Designing a nanobody against the copper chaperone PCu(A)C

The site on PCu(A)C, a copper chaperone from Thalassotalea, poses a mixed chemical problem. Methionines and histidines lie beside lysine-bearing loops, so a binder must cover greasy side chains while accommodating charges and exposed backbone. All structures and binding effects here are computed, not measured.

Target sequence: MKKILSLAFALFTFDIAAHHLIIEQPYAKETIPGSKVNSAYMVINNHSDKSLKLLSVTSPISDRIELHEHTFVDQMMKMQQVDAITIEAGDYVALQPHGYHLMIFKPKQALKAGKEIELSLYFDDGSTATIKVPVVGLSKKSNP

Starting nanobody: EVQLVESGGGLVQAGGSLRLSCVASGIIIWFRIMAWYRQPPGNERDWVATISGGSTYYADSVKGRFTVSRDNAKNTLYLQMNSLEPEDTATYYCWDLWIDIWGQGTLVTVSS

Modelled complex:
Amino acid sequence: MKKILSLAFALFTFDIAAHHLIIEQPYAKETIPGSKVNSAYMVINNHSDKSLKLLSVTSPISDRIELHEHTFVDQMMKMQQVDAITIEAGDYVALQPHGYHLMIFKPKQALKAGKEIELSLYFDDGSTATIKVPVVGLSKKSNP
Amino acid sequence: EVQLVESGGGLVQAGGSLRLSCVASGIIIWFRIMAWYRQPPGNERDWVATISGGSTYYADSVKGRFTVSRDNAKNTLYLQMNSLEPEDTATYYCWDLWIDIWGQGTLVTVSS
Repeated sequence: MKKILSLAFALFTFDIAAHHLIIEQPYAKETIPGSKVNSAYMVINNHSDKSLKLLSVTSPISDRIELHEHTFVDQMMKMQQVDAITIEAGDYVALQPHGYHLMIFKPKQALKAGKEIELSLYFDDGSTATIKVPVVGLSKKSNP
Repeated sequence: EVQLVESGGGLVQAGGSLRLSCVASGIIIWFRIMAWYRQPPGNERDWVATISGGSTYYADSVKGRFTVSRDNAKNTLYLQMNSLEPEDTATYYCWDLWIDIWGQGTLVTVSS
């Protein structure tokens, strides 16, 4: 009897341990006219002792979300789709404009600054993270 | 380092034409989603045109007069502006969706 209760508590504790993956500073950019694609960004922290791979992202606002990265080849930045984003044990990955990012295809309605969208992230260990993602306006920065 | 540099602005009489250039360095612009914006004196930046793959889109105020295009060999985005009106007076900026960085802009002044 007590072994069964301890095992059930351990199973509950294992479910809580799946929250060692922390998503920070999520944002999506507002839709610009004529674009059928939006982008989203975040920092993914893996506080667990196992490497994790982000495999896919879903949202009520789009039927197609892809993982992409920017890489440099001969000092030229190029963009390509990737099958997964690896977050090493005890480490983090930033999804950011010059690196990894999410491409949100054909959102069902325009993303407007000040609103939010929902993203669900699916990892190779079967865990999920569902987050609220604020929509922000375009940058005011210019090149140096 | 990734940079977008606009050029081709100047003073032109109403009814005239100009072609603006946006030269990209450090990034390949092929098939990227890029846009032209403009900032009239004392006003906010307004959307002008978007190029997305092979498709182009225009603000109502410039439709039929302006054409956005891309020369992959020169890694350059263009804005051909015809039948210019004094209301087109602004600093013009090119922009890339994923970099979200603006160039320095190029001033277009249309005299009546």

Numbering is sequential along each chain, with no antibody scheme. Replacements are always in the binder and are carried forward only when they improve on the baseline, the best design so far.

Trial 1 makes Arg32→His, Ile33→Tyr, Leu97→Trp and Ile99→Asn. On the target, Arg32 hydrogen-bonds to His70, Ile33 meets Val37, Leu97's backbone bonds to Lys29, and Ile99 grazes Pro97 and His98. The result is a large predicted loss. No reliable pose emerges; the added aromatic bulk may not fit.

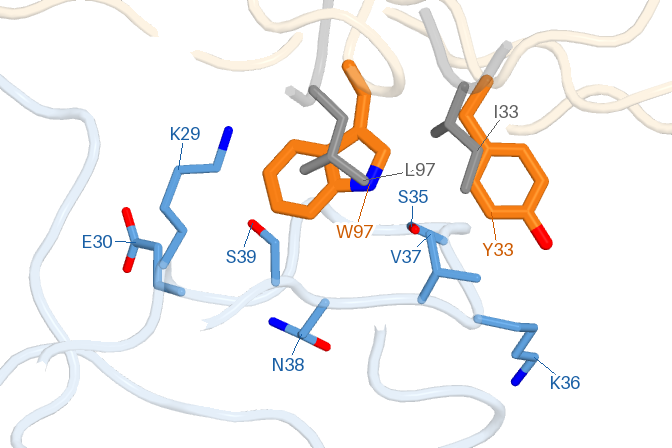
Leu97→Trp and Ile33→Tyr near target Lys29 and Val37, with old side chains gray, new ones orange and target residues blue. Dashes in these pictures mark polar contacts in a single prediction; the text follows the consensus of the predictions, so the two can differ.

Trial 2 shrinks two CDR3 residues: Trp95→Leu, where the ring lies against target Ile32 and Leu138, and Leu97→Val, by target Lys29. A predicted gain makes this the baseline. Leu95 only brushes its partners, but Val97 rests on target Ile32 and framework Arg45 reaches target Lys140. Smaller hydrophobes may let the surfaces settle together.

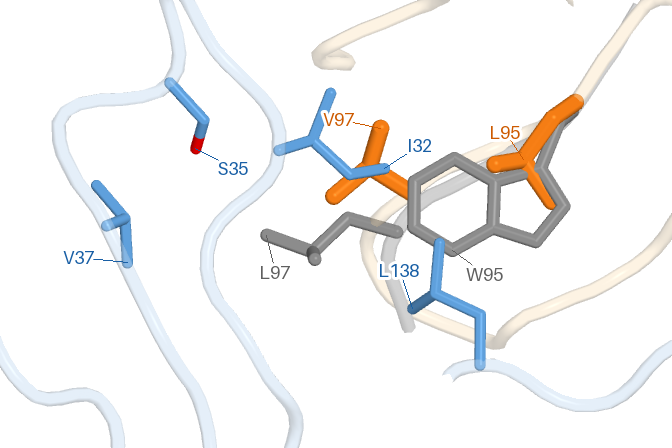
Leu97→Val and Trp95→Leu near target Ile32 and Leu138.

Trial 3 combines Ile33→Ser, Tyr57→Glu and Asp100→Gly. The old residues touch target Ser35 and Val37, Gly34, and Lys29 and Ser139, respectively. This brings a predicted loss. Glu57 still meets target Gly34, but Ser33 and Gly100 make little contact, suggesting too much side chain has gone.

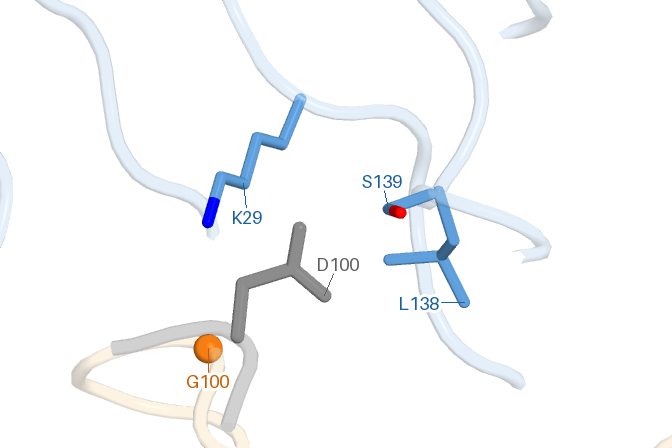
Asp100→Gly near target Lys29 and Ser139.

Trial 4 tries Ser52→Ile, Asp100→Glu and Ile101→Glu. Ser52 skims target Gly34, Asp100 bonds to the target Ser139 backbone, and Ile101 contacts target His98 and Asn143. A predicted loss follows. Glu100 forms a salt bridge with target Lys29 and Ile52 reaches target Ser35, but Glu101 gives up packing, which may outweigh both.

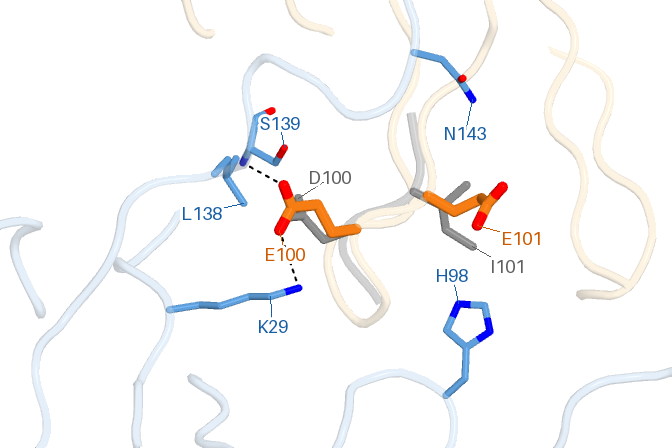
Asp100→Glu and Ile101→Glu near target Lys29, His98 and Ser139.

Trial 5 introduces Arg32→Pro, Ala35→Asn, Val97→Asp and Ile101→Asp. On the target side, Arg32 bonds to His70, Ala35 grazes Ile32, Val97 leans on it, and Ile101 meets His98 and Asn143. The predicted loss is large. The pose is uncertain, though a carboxylate against target Ile32 is plausibly costly.

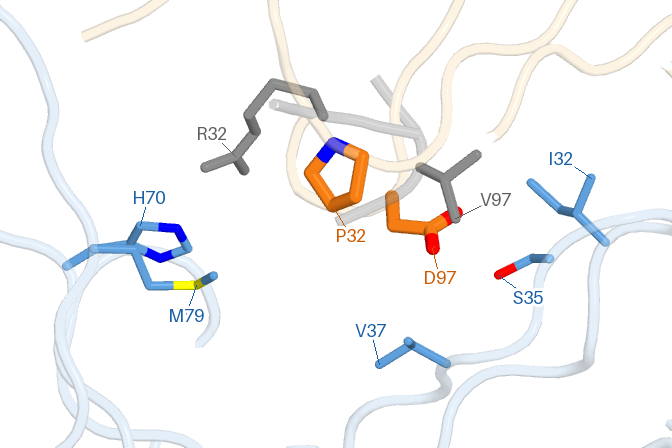
Val97→Asp and Arg32→Pro, laid onto the baseline pose, near target Ile32 and His70.

Trial 6 makes Gly26→Tyr, Arg32→Tyr, Asp100→Ser and Ile101→Tyr. Gly26 pairs backbones with target Met77; the others touch target His70, Lys29 and Ser139, and His98 and Asn143, respectively. It is a predicted loss. Tyr26 finds target Phe72 and Tyr101 target Pro144, apparently poor compensation for lost hydrogen bonds to target Met77, His70 and Ser139.

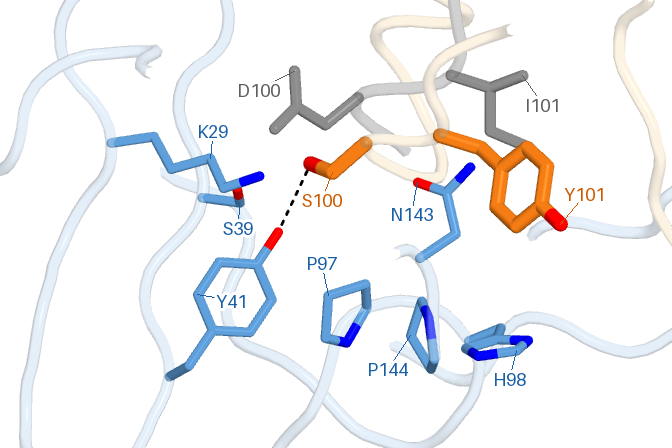
Asp100→Ser and Ile101→Tyr near target Lys29, Asn143 and Pro144.

Trial 7 tests Ile28→Thr, Arg32→Met, Ile33→Gln and Ile99→Met, at positions touching target Met76, His70, Ser35 and Val37, and Met77 and His98, in that order. Together they give a predicted loss. Met99 packs more widely and Gln33 bonds to target Ser35, but losing the target Met76 contact and His70 bond may matter more.

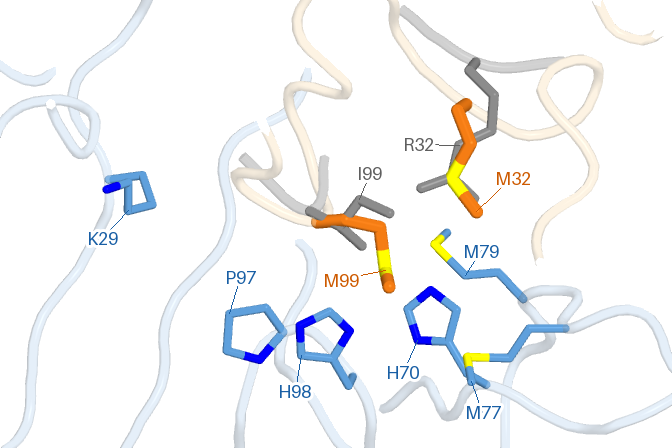
Ile99→Met and Arg32→Met near target His70, Met77 and His98.

Trial 8 makes only Ile27→Leu, against target Met77. The prediction is essentially unchanged, and the baseline stays. Leucine keeps the contact, as one might expect of a similarly greasy isomer.

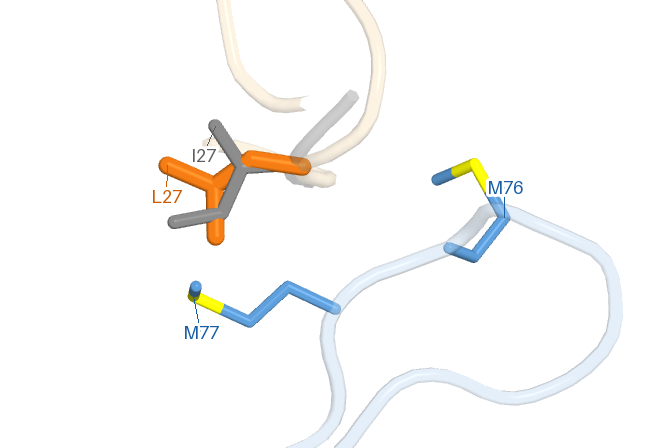
Ile27→Leu beside target Met76 and Met77.

Trial 9 combines Tyr57→Gln, Trp98→Arg, Asp100→Thr and Ile101→Leu. Trp98 lies on target Val37, Met79 and Met103; the others contact target Gly34, Lys29 and Ser139, and His98 and Asn143. A predicted loss results. Arg98 still reaches both methionines, but its charge probably suits them poorly. Thr100 bonds to target Lys29 instead of Ser139, and Leu101 loses steady contact.

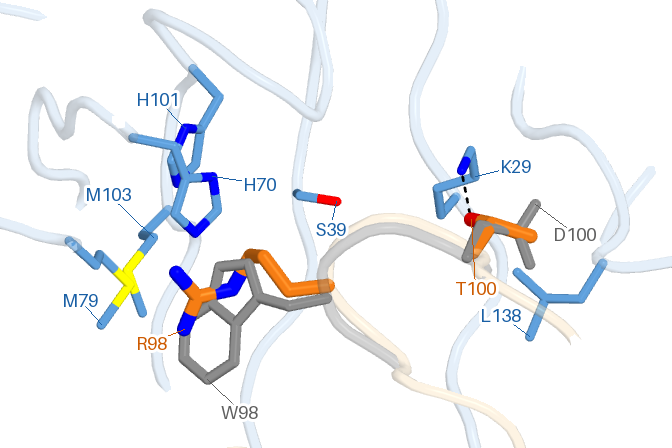
Trp98→Arg and Asp100→Thr near target Lys29, Met79 and Met103.

Trial 10 isolates Ile99→His, where isoleucine contacts target Met77 and His98. The outcome is a predicted loss. His99 keeps the methionine contact and bonds through its backbone to target His98. However, the bonds from Arg32 to target His70 and Asp100 to target Ser139 disappear, a possible cause.

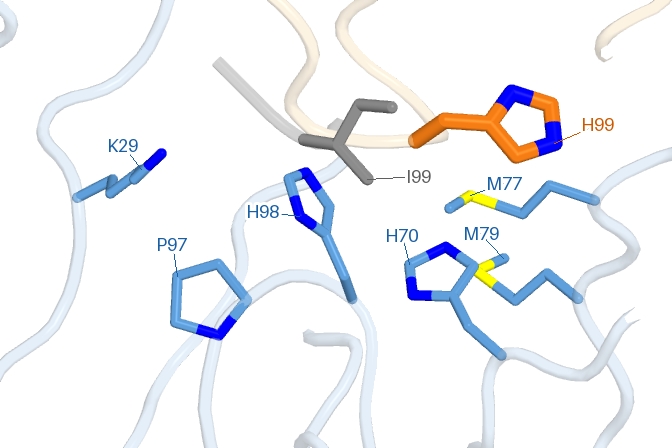
Ile99→His near target His70, Met77 and His98.

Trial 11 makes Thr50→Val in CDR2, where threonine hydrogen-bonds to the target Pro33 backbone and rests on target Gly34. This alone causes a large predicted loss. Val50 meets target Ile32 instead. Valine is nearly the same shape but lacks the hydroxyl, so that bond probably anchors the target loop.

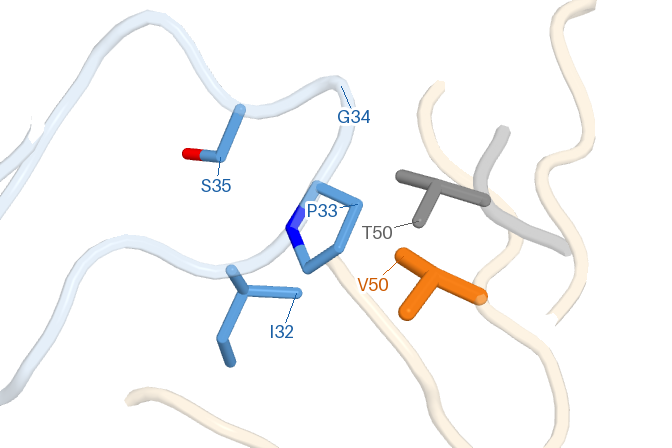
Thr50→Val beside target Ile32, Pro33 and Gly34.

Trial 12 tries Ser52→Asp, Leu95→Gln and Trp98→Phe. Ser52 grazes target Gly34, Leu95 grazes target Ile32 and Leu138, and Trp98 covers target Val37, Met79 and Met103. A large predicted loss follows. With no dependable pose, I can only suspect the smaller ring or the polar Gln95.

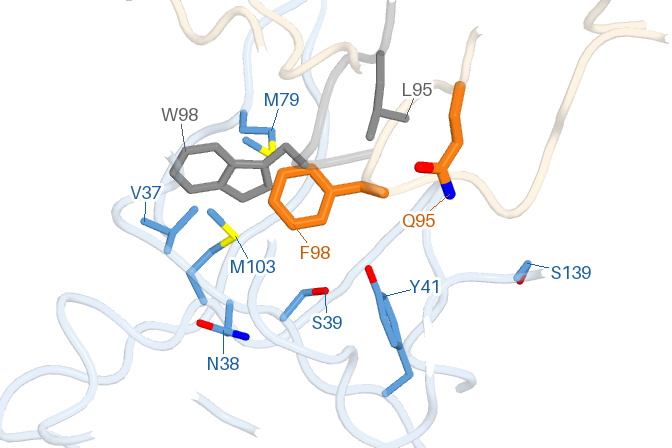
Trp98→Phe and Leu95→Gln near target Val37, Met79 and Met103.

Trial 13 pairs Tyr57→Lys, at target Gly34, with Ile99→His, at target Met77 and His98. The predicted loss is large. The bonds lost in trial 10 go again, so Lys57 seems to add a cost in this setting. It still touches target Gly34, and the contacts do not explain the difference.

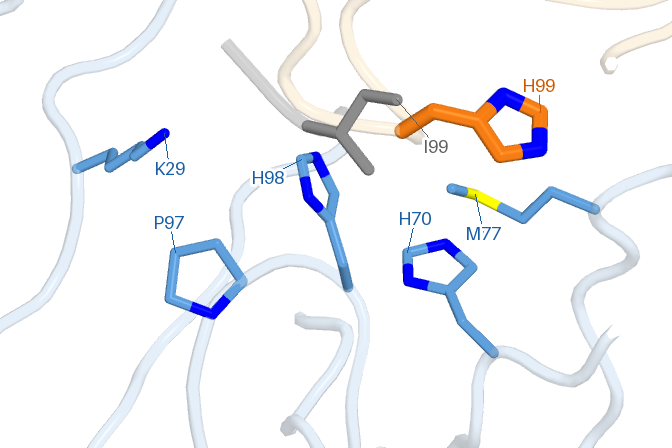
Ile99→His near target His70, Met77 and His98.

Trial 14 makes Arg32→Asn and Val97→Thr, where the old residues engage target His70 and Ile32. This yields a predicted loss. Asn32 has no steady partner, while Thr97 stays on target Ile32, perhaps placing its hydroxyl in unwelcome hydrophobic surroundings.

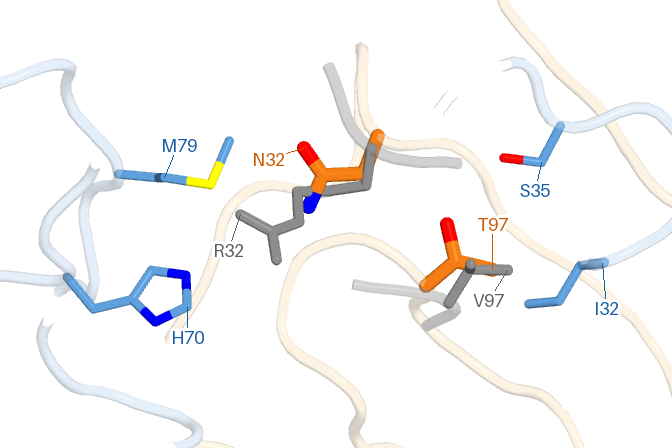
Val97→Thr and Arg32→Asn near target Ile32 and His70.

Trial 15 combines Ile27→Thr, Arg32→Tyr, Tyr57→Trp and Leu95→Pro. The first three positions touch target Met77, His70 and Gly34; Leu95 skims target Ile32 and Leu138. The prediction is a large loss. No convincing pose forms, possibly because proline distorts the strand entering CDR3.

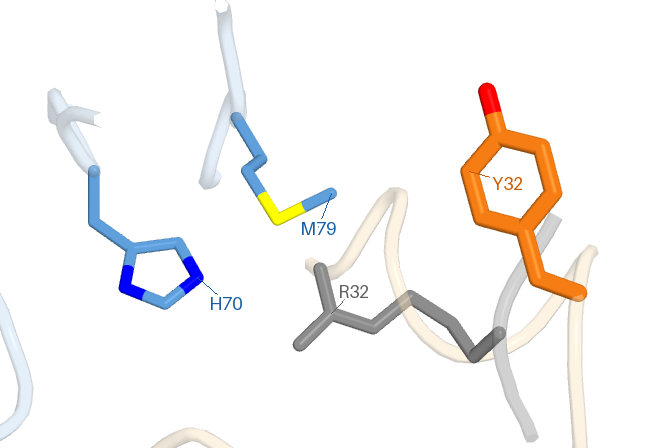
Arg32→Tyr near target His70 and Met79.

Trial 16 makes Ile27→Leu, Ile33→Thr and Ile99→His, where the isoleucines contact target Met77, Ser35 and Val37, and Met77 and His98. A predicted gain carries all three into the baseline. The pose shifts: Thr33 stays on target Ser35, Trp98 reaches target Phe105, the His99 and Asp100 backbones bond to target His98, and Arg45 pairs backbones with target Ser139. Arg32 releases target His70. Since neither Leu27 nor His99 helped alone, Thr33 or the combination probably permits the new fit.

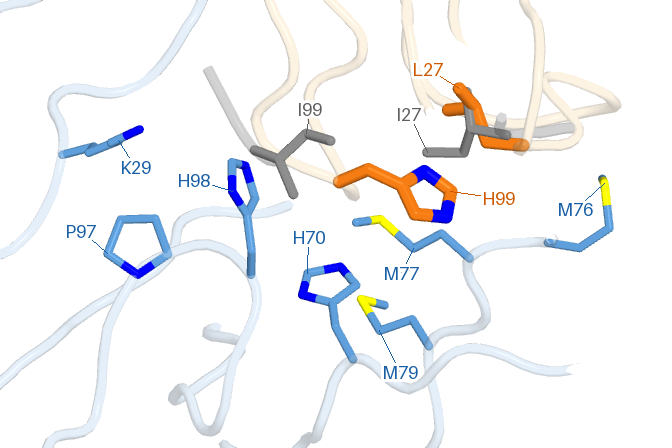
Ile99→His and Ile27→Leu near target Met76, Met77 and His98.

Trial 17 makes only Ser52→Asp, where serine just brushes target Gly34. The result is a predicted gain and a new baseline. Asp52 forms a salt bridge with target Lys36, the likely reason, and Asp100 picks up a bond to target Tyr41. The same replacement was thus probably not the culprit in trial 12.

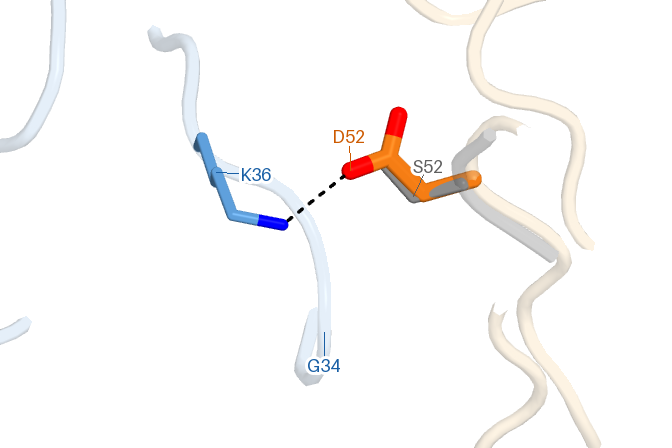
Ser52→Asp near target Gly34 and Lys36.

Trial 18 tries Trp30→Glu, Arg32→Asp, Tyr57→Lys and Ile101→Leu. Trp30 has no steady partner, Arg32 now only grazes target Met79, and Tyr57 and Ile101 contact target Gly34 and His98. They bring a predicted gain and are kept. Lys57 extends onto target Pro33 and His99 reaches target His70, but Leu101 loosens and the Asp52 salt bridge disappears. Neither new acid makes steady contact. They might complement the target's lysines from a distance, but the contacts leave the gain largely unexplained.

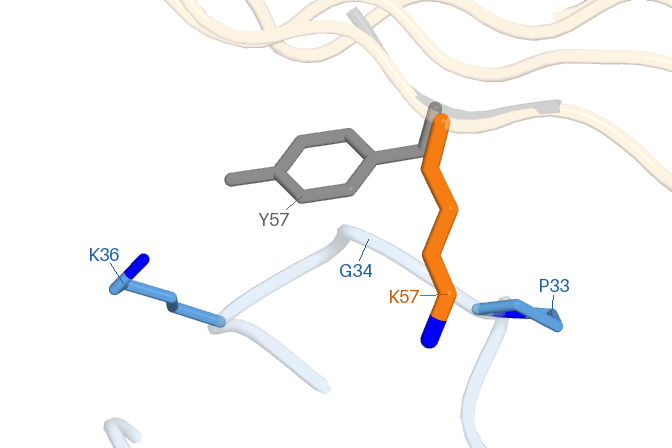
Tyr57→Lys near target Pro33, Gly34 and Lys36.

This design is the best overall, a large predicted gain over the start, with a confidently modelled interface.

Final nanobody: EVQLVESGGGLVQAGGSLRLSCVASGLIIEFDTMAWYRQPPGNERDWVATIDGGSTKYADSVKGRFTVSRDNAKNTLYLQMNSLEPEDTATYYCLDVWHDLWGQGTLVTVSS

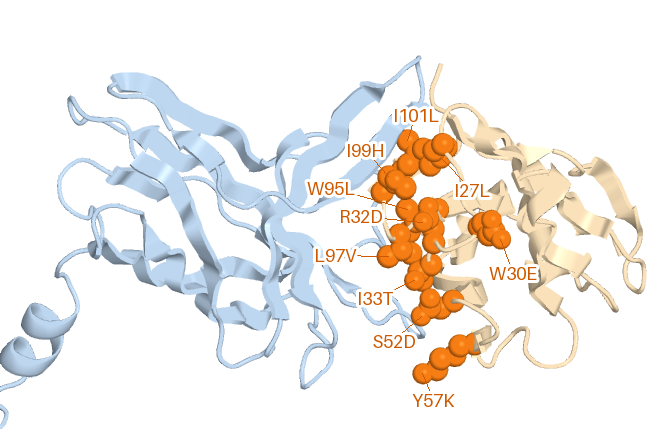
The final complex, target pale blue and binder pale orange, with side chains that differ from the start as orange spheres.

The predictions favor hydrophobic cover with well-placed polar anchors. Binder Trp98 supplies a broad ring for target Val37, Met79, Met103 and Phe105, and Val97 a small hydrophobe for target Ile32. Binder Val2, Ile28 and His99 pack around target Met76 and Met77, while framework Trp47 and Tyr37 cover target Pro33 and Leu138. The clearest single requirement is Thr50's hydroxyl, bonded to the target Pro33 backbone. Asp100 offers an acid to target Lys29 and Tyr41, and the backbones of Gly26 and Arg45 pair with target Met77 and Ser139. An acid at binder position 52 is also favored, though its salt bridge does not persist.

The predictions argue against removing the Thr50 hydroxyl and, less firmly because those replacements came in groups, against polar or bulky residues at binder position 97 and replacing Trp98 or Asp100. His99 and Lys57 are favored only in the right company, so a replacement is best judged again whenever the pose moves.